Side chain substitutions in a nanobody against a bacterial protease

The target is a bacterial protease, or possibly one domain of it: MKTALILFADGSEELEAVTVINLLRRGGVTVVFAGLHEGPLRGSRGTVLVPDTTLDDVLDHDYDMVVLPGGQPGTNNLKTDARVLKLVRRMHEADKYVTAICAAPSVLATAGLLDGKHATSFPGSLDPFPKVLREPLAVVEDGKLITSRGPGTAMDFALTLVERLVGHAKRMEVEDGLVR

The starting binder is a nanobody (VHH) of 126 residues: QVQLVESGGGSVQAGGSLRLSCAASGNVSTILTFGWFRQAPGKEREGVAALRVIGSKTYYADSVKGRFTVSLDNAKNTVYLQMNSLKPEDTALYYCAASERFLKSRWSQPGLYDYWGQGTQVTVSA

This is the structural model for those sequences.
Amino acid sequence: MKTALILFADGSEELEAVTVINLLRRGGVTVVFAGLHEGPLRGSRGTVLVPDTTLDDVLDHDYDMVVLPGGQPGTNNLKTDARVLKLVRRMHEADKYVTAICAAPSVLATAGLLDGKHATSFPGSLDPFPKVLREPLAVVEDGKLITSRGPGTAMDFALTLVERLVGHAKRMEVEDGLVR
Amino acid sequence: QVQLVESGGGSVQAGGSLRLSCAASGNVSTILTFGWFRQAPGKEREGVAALRVIGSKTYYADSVKGRFTVSLDNAKNTVYLQMNSLKPEDTALYYCAASERFLKSRWSQPGLYDYWGQGTQVTVSA
């Protein structure tokens, strides 16, 4: 059984979060959708989502993968939350997948995980981090650090996550079911 | 859909031990909480223990704390209930249940569980 934790803050990009949740679940991954606080959260485009639980409830467990959606102010809310920074550092040190899309790779950079690593992001989001080896690809993998650019690359990102957690054959099965 | 099959029930003298097993099959990745329930004749079904699949949280009814332990073997998709120091009052039909919800304080509410096994009888004699 493979497990993934998807975090969500007020102002997180709901298309990116839901795309990752949906495709990982299609891939047979056990997905926990956790908010930074109790109750409903409003995404960057106004959609109200109710996560499965809160970060506090799940913070001390190891996952096979953590996923950070982008959006603003969602990325800033993730970036300034010490629990989020502690979690991504711990998972990286434990050789687990640590992943982010859109503006959210800047959270990984703030945590000190991207220095000297290949990564991508929403244009401009990694400008404050000159030690990051930026790549203009839809999805960039450097070991178990996986990053992507934005809503338009969310399905490519999620399919890559499926492939790394549960294998190429399952990735192909999930992709076939998307009718694209 | 998820199927749950319990095993390991039986008869034991007071003070003895039993281990119940619950094998889960089907679309098991949708399950976030497993629960054990029991029902004695003439009584309502009551929560015994529960386990969240992710994050090491377990829950126990006060009547079984310190005696019963719930655990999960992810490789086998099997939930266990280790029952030690059994008492005649533990005599009941024991059910495995599963929920697609991430349950917390309401872990003992049967209505929050989506899938149920058929039950396994535990009989504890004096």

The site combines strand and loop residues of the target with part of a helix. In the nanobody's first binding loop, CDR1, S29 lies against target G28. In CDR2, I54 rests among target T3, T30, V32, H61 and Y63, while binder V53 and framework residue N74 meet target M1. In CDR3, F102 sits against target D52, T53 and V58, and K104 pairs with the acidic target residues E38 and D57.

Residues are numbered sequentially along each chain, with no antibody numbering scheme. All structures and outcomes here are computed predictions, and none is confirmed by experiment.

1. What happens with L to E at position 32, in CDR1? The substitution is predicted to be very harmful compared with the starting design. Binder L32 lightly brushes target T30, V31, V32 and D52, whereas the glutamate variant cannot be placed reliably on the target. A negative charge near target D52, together with the loss of a nonpolar side chain, is a plausible cause.

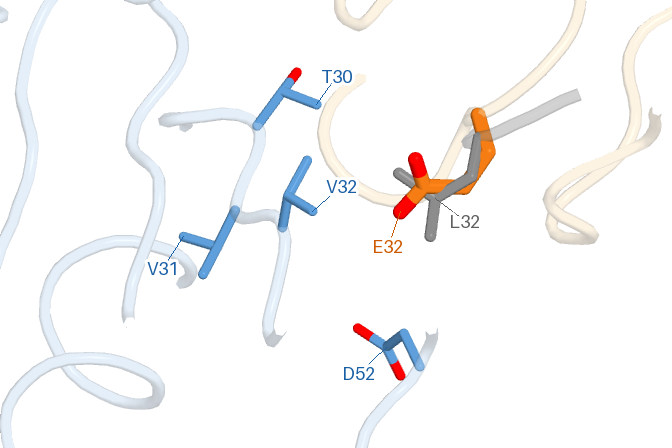
L to E at binder position 32 beside target T30, V31, V32 and D52, with the old side chain gray, the new one orange and the target's residues blue. These views use one predicted model apiece and draw its polar contacts as dashes; the text counts only contacts that most of the models share.

2. How does G to S at position 55, in CDR2, fare? It underperforms the starting design in silico. Binder G55 only grazes target H61, and with serine the binding arrangement becomes uncertain. Glycine takes little room and allows backbone angles that other residues resist, so the loop may depend on either property.

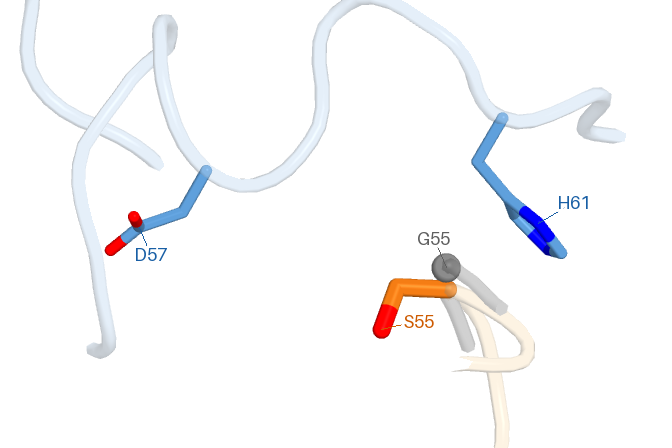
G to S at binder position 55, with target D57 and H61.

3. What does S to I at position 29, in CDR1, do? This variant underperforms the starting design by a wide margin in silico. Binder S29 lies against target G28 and has a backbone hydrogen bond with target T30, but isoleucine yields no dependable complex. A bulky nonpolar group may fit poorly so close to the polar backbone of this target loop.

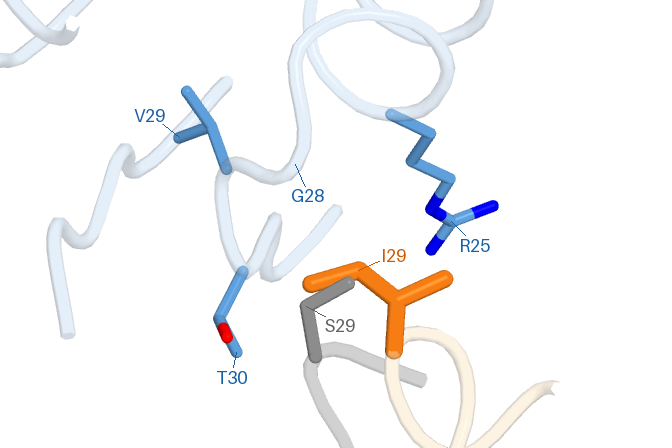
S to I at binder position 29, with target R25, G28, V29 and T30.

4. What comes of R to S at position 52, in CDR2? It is predicted to be harmful, so the starting design stays the running best. Binder R52 makes only glancing contact with target D57, yet the serine variant has no well-defined placement. The arginine's positive charge may complement this acidic area even without a steady salt bridge.

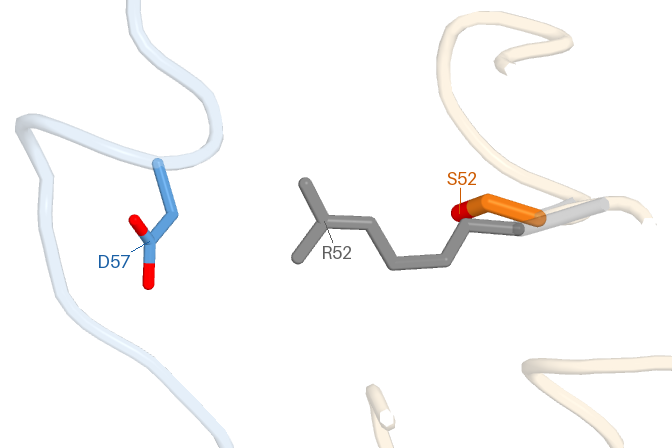
R to S at binder position 52, with target D57.

5. How does the design respond to S to A at position 56, in CDR2? The substitution is predicted to be harmless, with no real gain, and is not kept. Neither residue makes lasting contact with the target, which suggests that the serine hydroxyl contributes little to the interface.

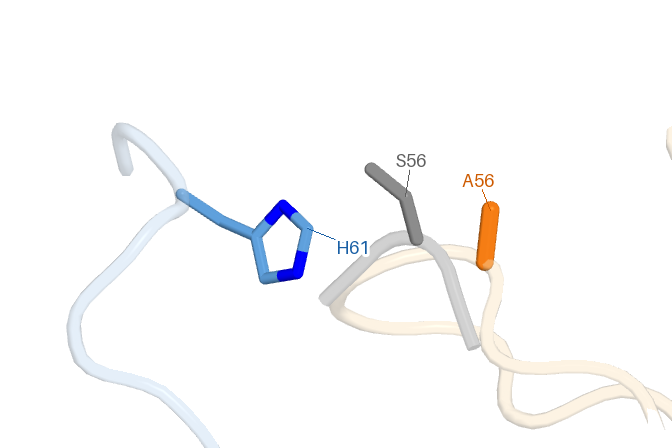
S to A at binder position 56, with target H61.

6. What about L to I at position 32? In silico, it underperforms the starting design. Leucine's light contacts with target T30, V31, V32 and D52 give way to an uncertain complex. Isoleucine is just as large and similarly nonpolar but branches closer to the backbone, so shape appears to matter at this CDR1 position.

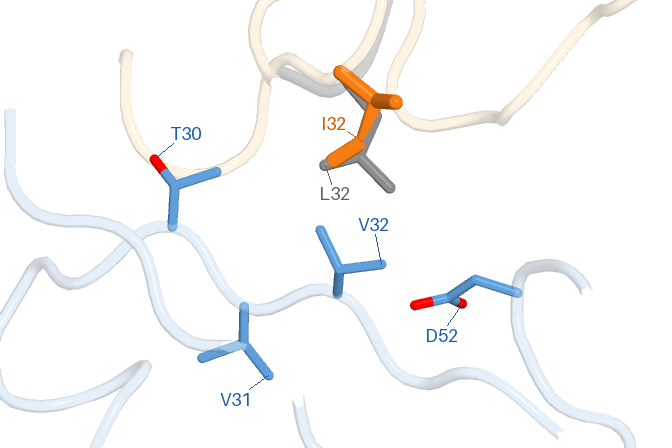
L to I at binder position 32, with target T30, V31, V32 and D52.

7. What results from combining L to T at position 32, S to G at position 56 and K to R at position 104? The set, which spans all three CDRs, is predicted to be very harmful and is dropped. Beforehand, binder L32 skims the target around V32 and D52, binder S56 has no stable partner, and binder K104 forms salt bridges with target E38 and D57. The variant has no reliable placement. Threonine offers less nonpolar surface and arginine reshapes the positive charge, but their effects cannot be separated here.

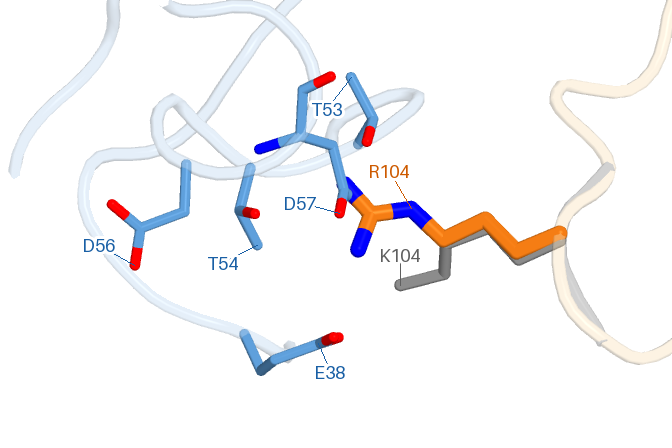
K to R at binder position 104, laid onto the earlier design's pose, with target E38, T53, T54, D56 and D57.

8. How does S to L at position 29 compare with the starting design? It underperforms heavily in silico. With no trustworthy complex, serine's contacts at target G28 and T30 have no clear replacement. Leucine and isoleucine branch differently and fare alike, which points to nonpolar bulk as the likely problem.

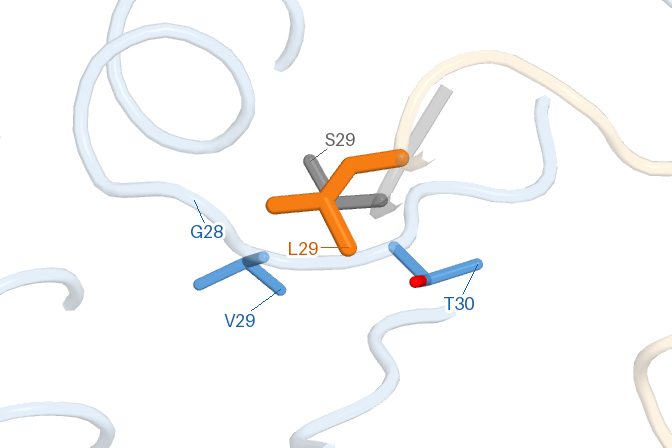
S to L at binder position 29, with target G28, V29 and T30.

9. What is the effect of L to R at position 32? It is predicted to be very harmful, leaving the starting design as the running best. Although leucine lies within reach of target D52, arginine gives no settled complex in which a salt bridge could be seen. Both charges have now done badly, suggesting that this spot beside target V31 and V32 suits an uncharged side chain.

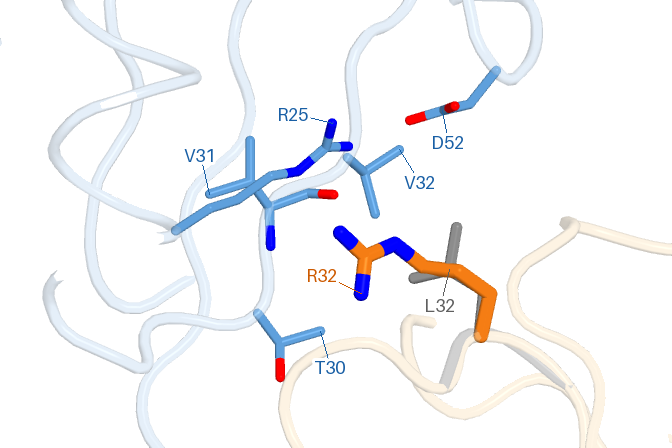
L to R at binder position 32, laid onto the earlier design's pose, with target R25, T30, V31, V32 and D52.

10. What happens with S to K at position 105, in CDR3? The variant outperforms the starting design in silico and becomes the running best. Neither serine nor lysine touches the target steadily, but elsewhere binder L32 now sits firmly against target D52. The extra positive charge may suit the acidic site or shift the loops, though no direct contact of K105 explains the gain.

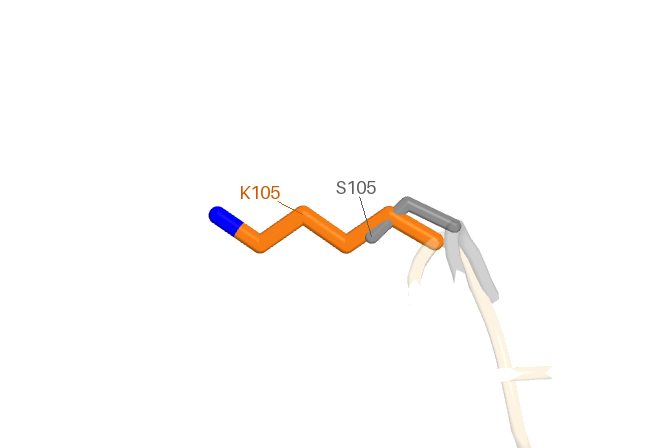
S to K at binder position 105, with no target residue close enough to be drawn.

11. With K105 in place, what does I to V at position 54, in CDR2, do? It is predicted to be helpful and joins K105 in the running best. Isoleucine contacts target T3, T30, V32 and Y63, while valine keeps target T3, V32 and Y63 and lets go of T30. Being one carbon smaller and still nonpolar, valine may settle into this patch with less crowding.

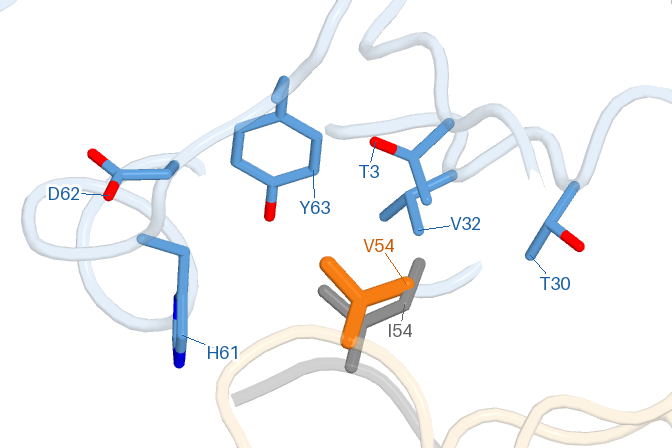
I to V at binder position 54, with target T3, T30, V32, H61, D62 and Y63.

12. How does R to K at position 106, in CDR3, fare? It performs about level with the running best in silico and is not carried forward. Neither side chain engages the target consistently, and both are positively charged, so the exchange probably alters little that the target encounters.

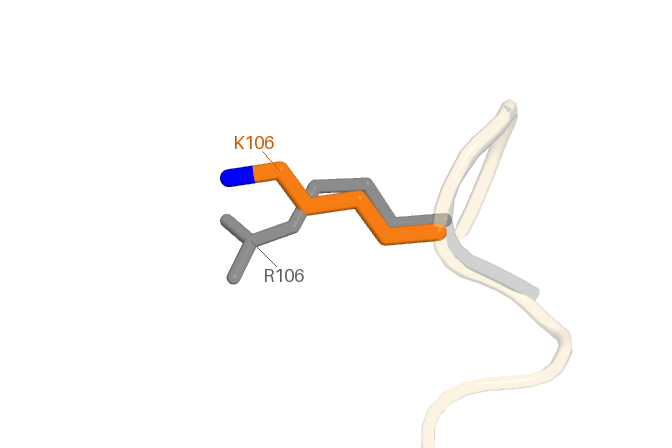
R to K at binder position 106, with no target residue close enough to be drawn.

13. What comes of L to Y at position 32, V to Q at position 54 and G to Q at position 55 together? The variant greatly underperforms the running best in silico. Before the change, binder L32 meets target D52, binder V54 rests on target T3, V32 and Y63, and binder G55 grazes target H61. Afterwards the nanobody's placement is uncertain. Every new residue is larger, so crowding is plausible, but no single substitution can be blamed.

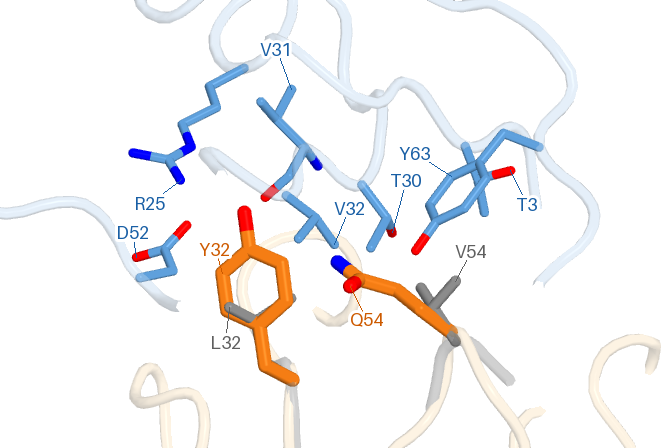
V to Q at binder position 54 and L to Y at position 32, laid onto the earlier design's pose, with target residues including T3, V32, D52 and Y63.

14. What is the effect of F to Y at position 102, in CDR3? It is predicted to be harmful, and the running best is unchanged. Phenylalanine lies against target V32, D52, T53, D57 and V58, and tyrosine retains all of these except D57. In this variant the added hydroxyl shows no hydrogen bond to the target, so it may bring the cost of a polar group without compensation.

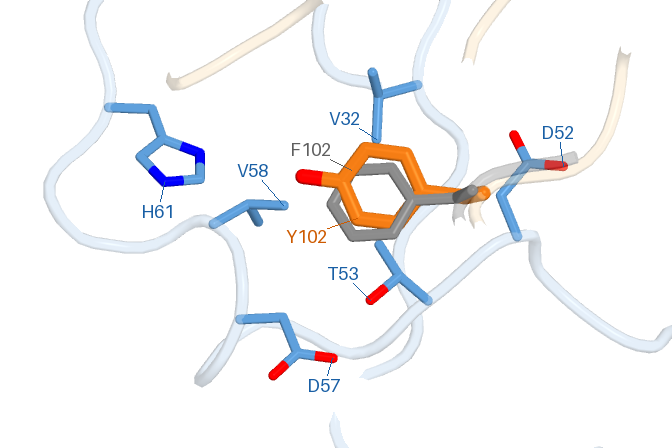
F to Y at binder position 102, with target V32, D52, T53, D57, V58 and H61.

15. How does the design respond to L to K at position 32, V to Q at position 54 and K to H at position 104? Together they are predicted to be very harmful, and none is kept. The running best has L32 against target D52, V54 against target T3, V32 and Y63, and K104 paired with target E38 and D57. The variant gives no dependable complex. It makes nonpolar positions polar and trades lysine for a mostly neutral histidine, any of which could contribute.

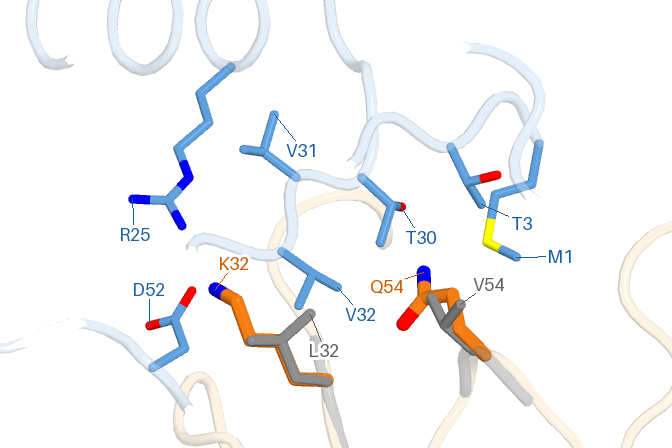
V to Q at binder position 54 and L to K at position 32, laid onto the earlier design's pose, with target residues including T3, T30, V32 and D52.

16. What about V to Y at position 54 alone? In silico, it underperforms the running best severely. Valine fits against target T3, V32 and Y63, whereas tyrosine leaves the binding arrangement unresolved. Taken with valine's advantage over isoleucine, this suggests that the patch has room for only a compact side chain.

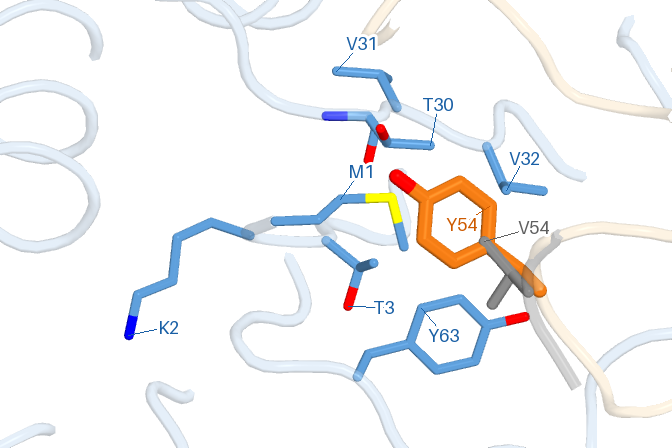
V to Y at binder position 54, laid onto the earlier design's pose, with target residues including M1, T3, T30, V32 and Y63.

17. What results from combining S to N at position 29, T to L at position 30 and F to Y at position 102? The variant outperforms the running best in silico and replaces it. Binder N29 stays against target G28, adds contact with target V29, and exchanges serine's backbone hydrogen bond with target T30 for bonds to the backbone of target R25 and V29. Binder L30 leans on target R25, where threonine had no steady partner. Binder Y102 keeps phenylalanine's contacts with target V32, D52, T53 and V58, and now meets target D57 through a hydrogen bond to its backbone. An amide suits exposed backbone, and leucine can lie along arginine's nonpolar stem. Since tyrosine alone underperforms, the CDR1 pair probably supplies the gain or changes how the ring fits, though neither member is tested separately.

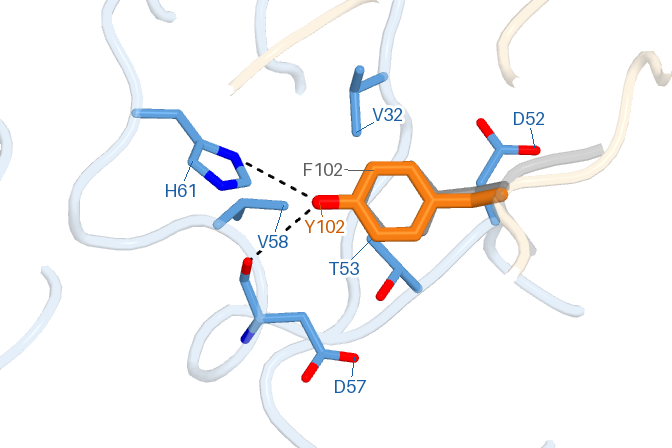
F to Y at binder position 102, with target V32, D52, T53, D57, V58 and H61.

18. What does S to G at position 56 do by itself? It is predicted to be harmless but brings no advantage, so serine stays. Neither residue holds a contact with the target. Elsewhere, binder Y102 loses its hydrogen bond to the backbone of target D57, which suggests that this bond is not essential.

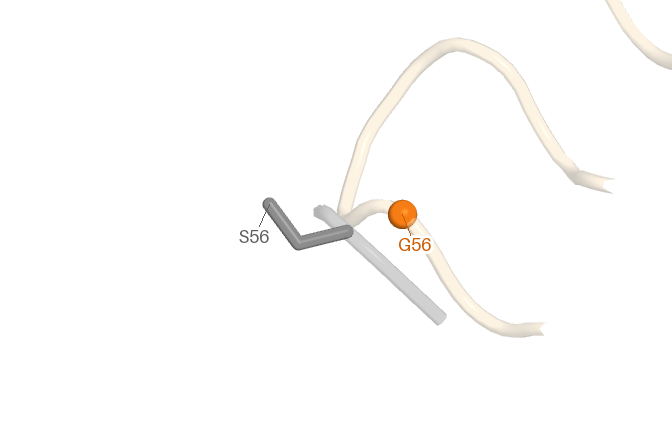
S to G at binder position 56, with no target residue close enough to be drawn.

The overall best is variant 17, which far outperforms the starting design in silico. It carries S to N at position 29, T to L at position 30, I to V at position 54, F to Y at position 102 and S to K at position 105.

Its sequence is: QVQLVESGGGSVQAGGSLRLSCAASGNVNLILTFGWFRQAPGKEREGVAALRVVGSKTYYADSVKGRFTVSLDNAKNTVYLQMNSLKPEDTALYYCAASERYLKKRWSQPGLYDYWGQGTQVTVSA

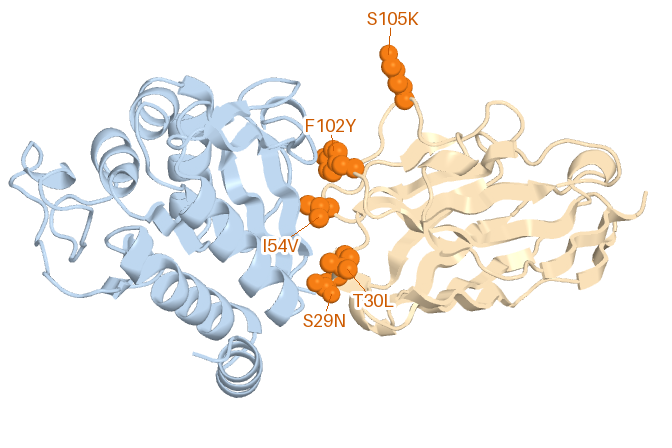
The whole final complex, with the target pale blue, the binder pale orange and the side chains that differ from the start as orange spheres.

Against this target, the predictions favor closely fitted nonpolar side chains flanked by polar and positive ones. In CDR1, they favor leucine at position 32 against target D52, and a small polar residue at position 29. The best combination has N29 bonding to the backbone of target R25 and V29, with binder L30 resting on target R25. In CDR2, they favor a compact valine at position 54 against target V32 and Y63, along with the original binder R52 and G55. Binder V53 and N74 contact target M1 but are never varied.

In CDR3, the favored design lays an aromatic ring at position 102 across target V32, D52, T53 and V58, with tyrosine succeeding only alongside the CDR1 substitutions. Binder K104 supplies salt bridges to target E38 and D57, although its replacements are tested only in combinations. Lysine at position 105 is predicted to help without steady contact, and positions 56 and 106 tolerate the modest changes tried alone. The predictions argue against a charge or altered branching at binder position 32, nonpolar bulk at 29, a large ring at 54, and serine at 52 or 55.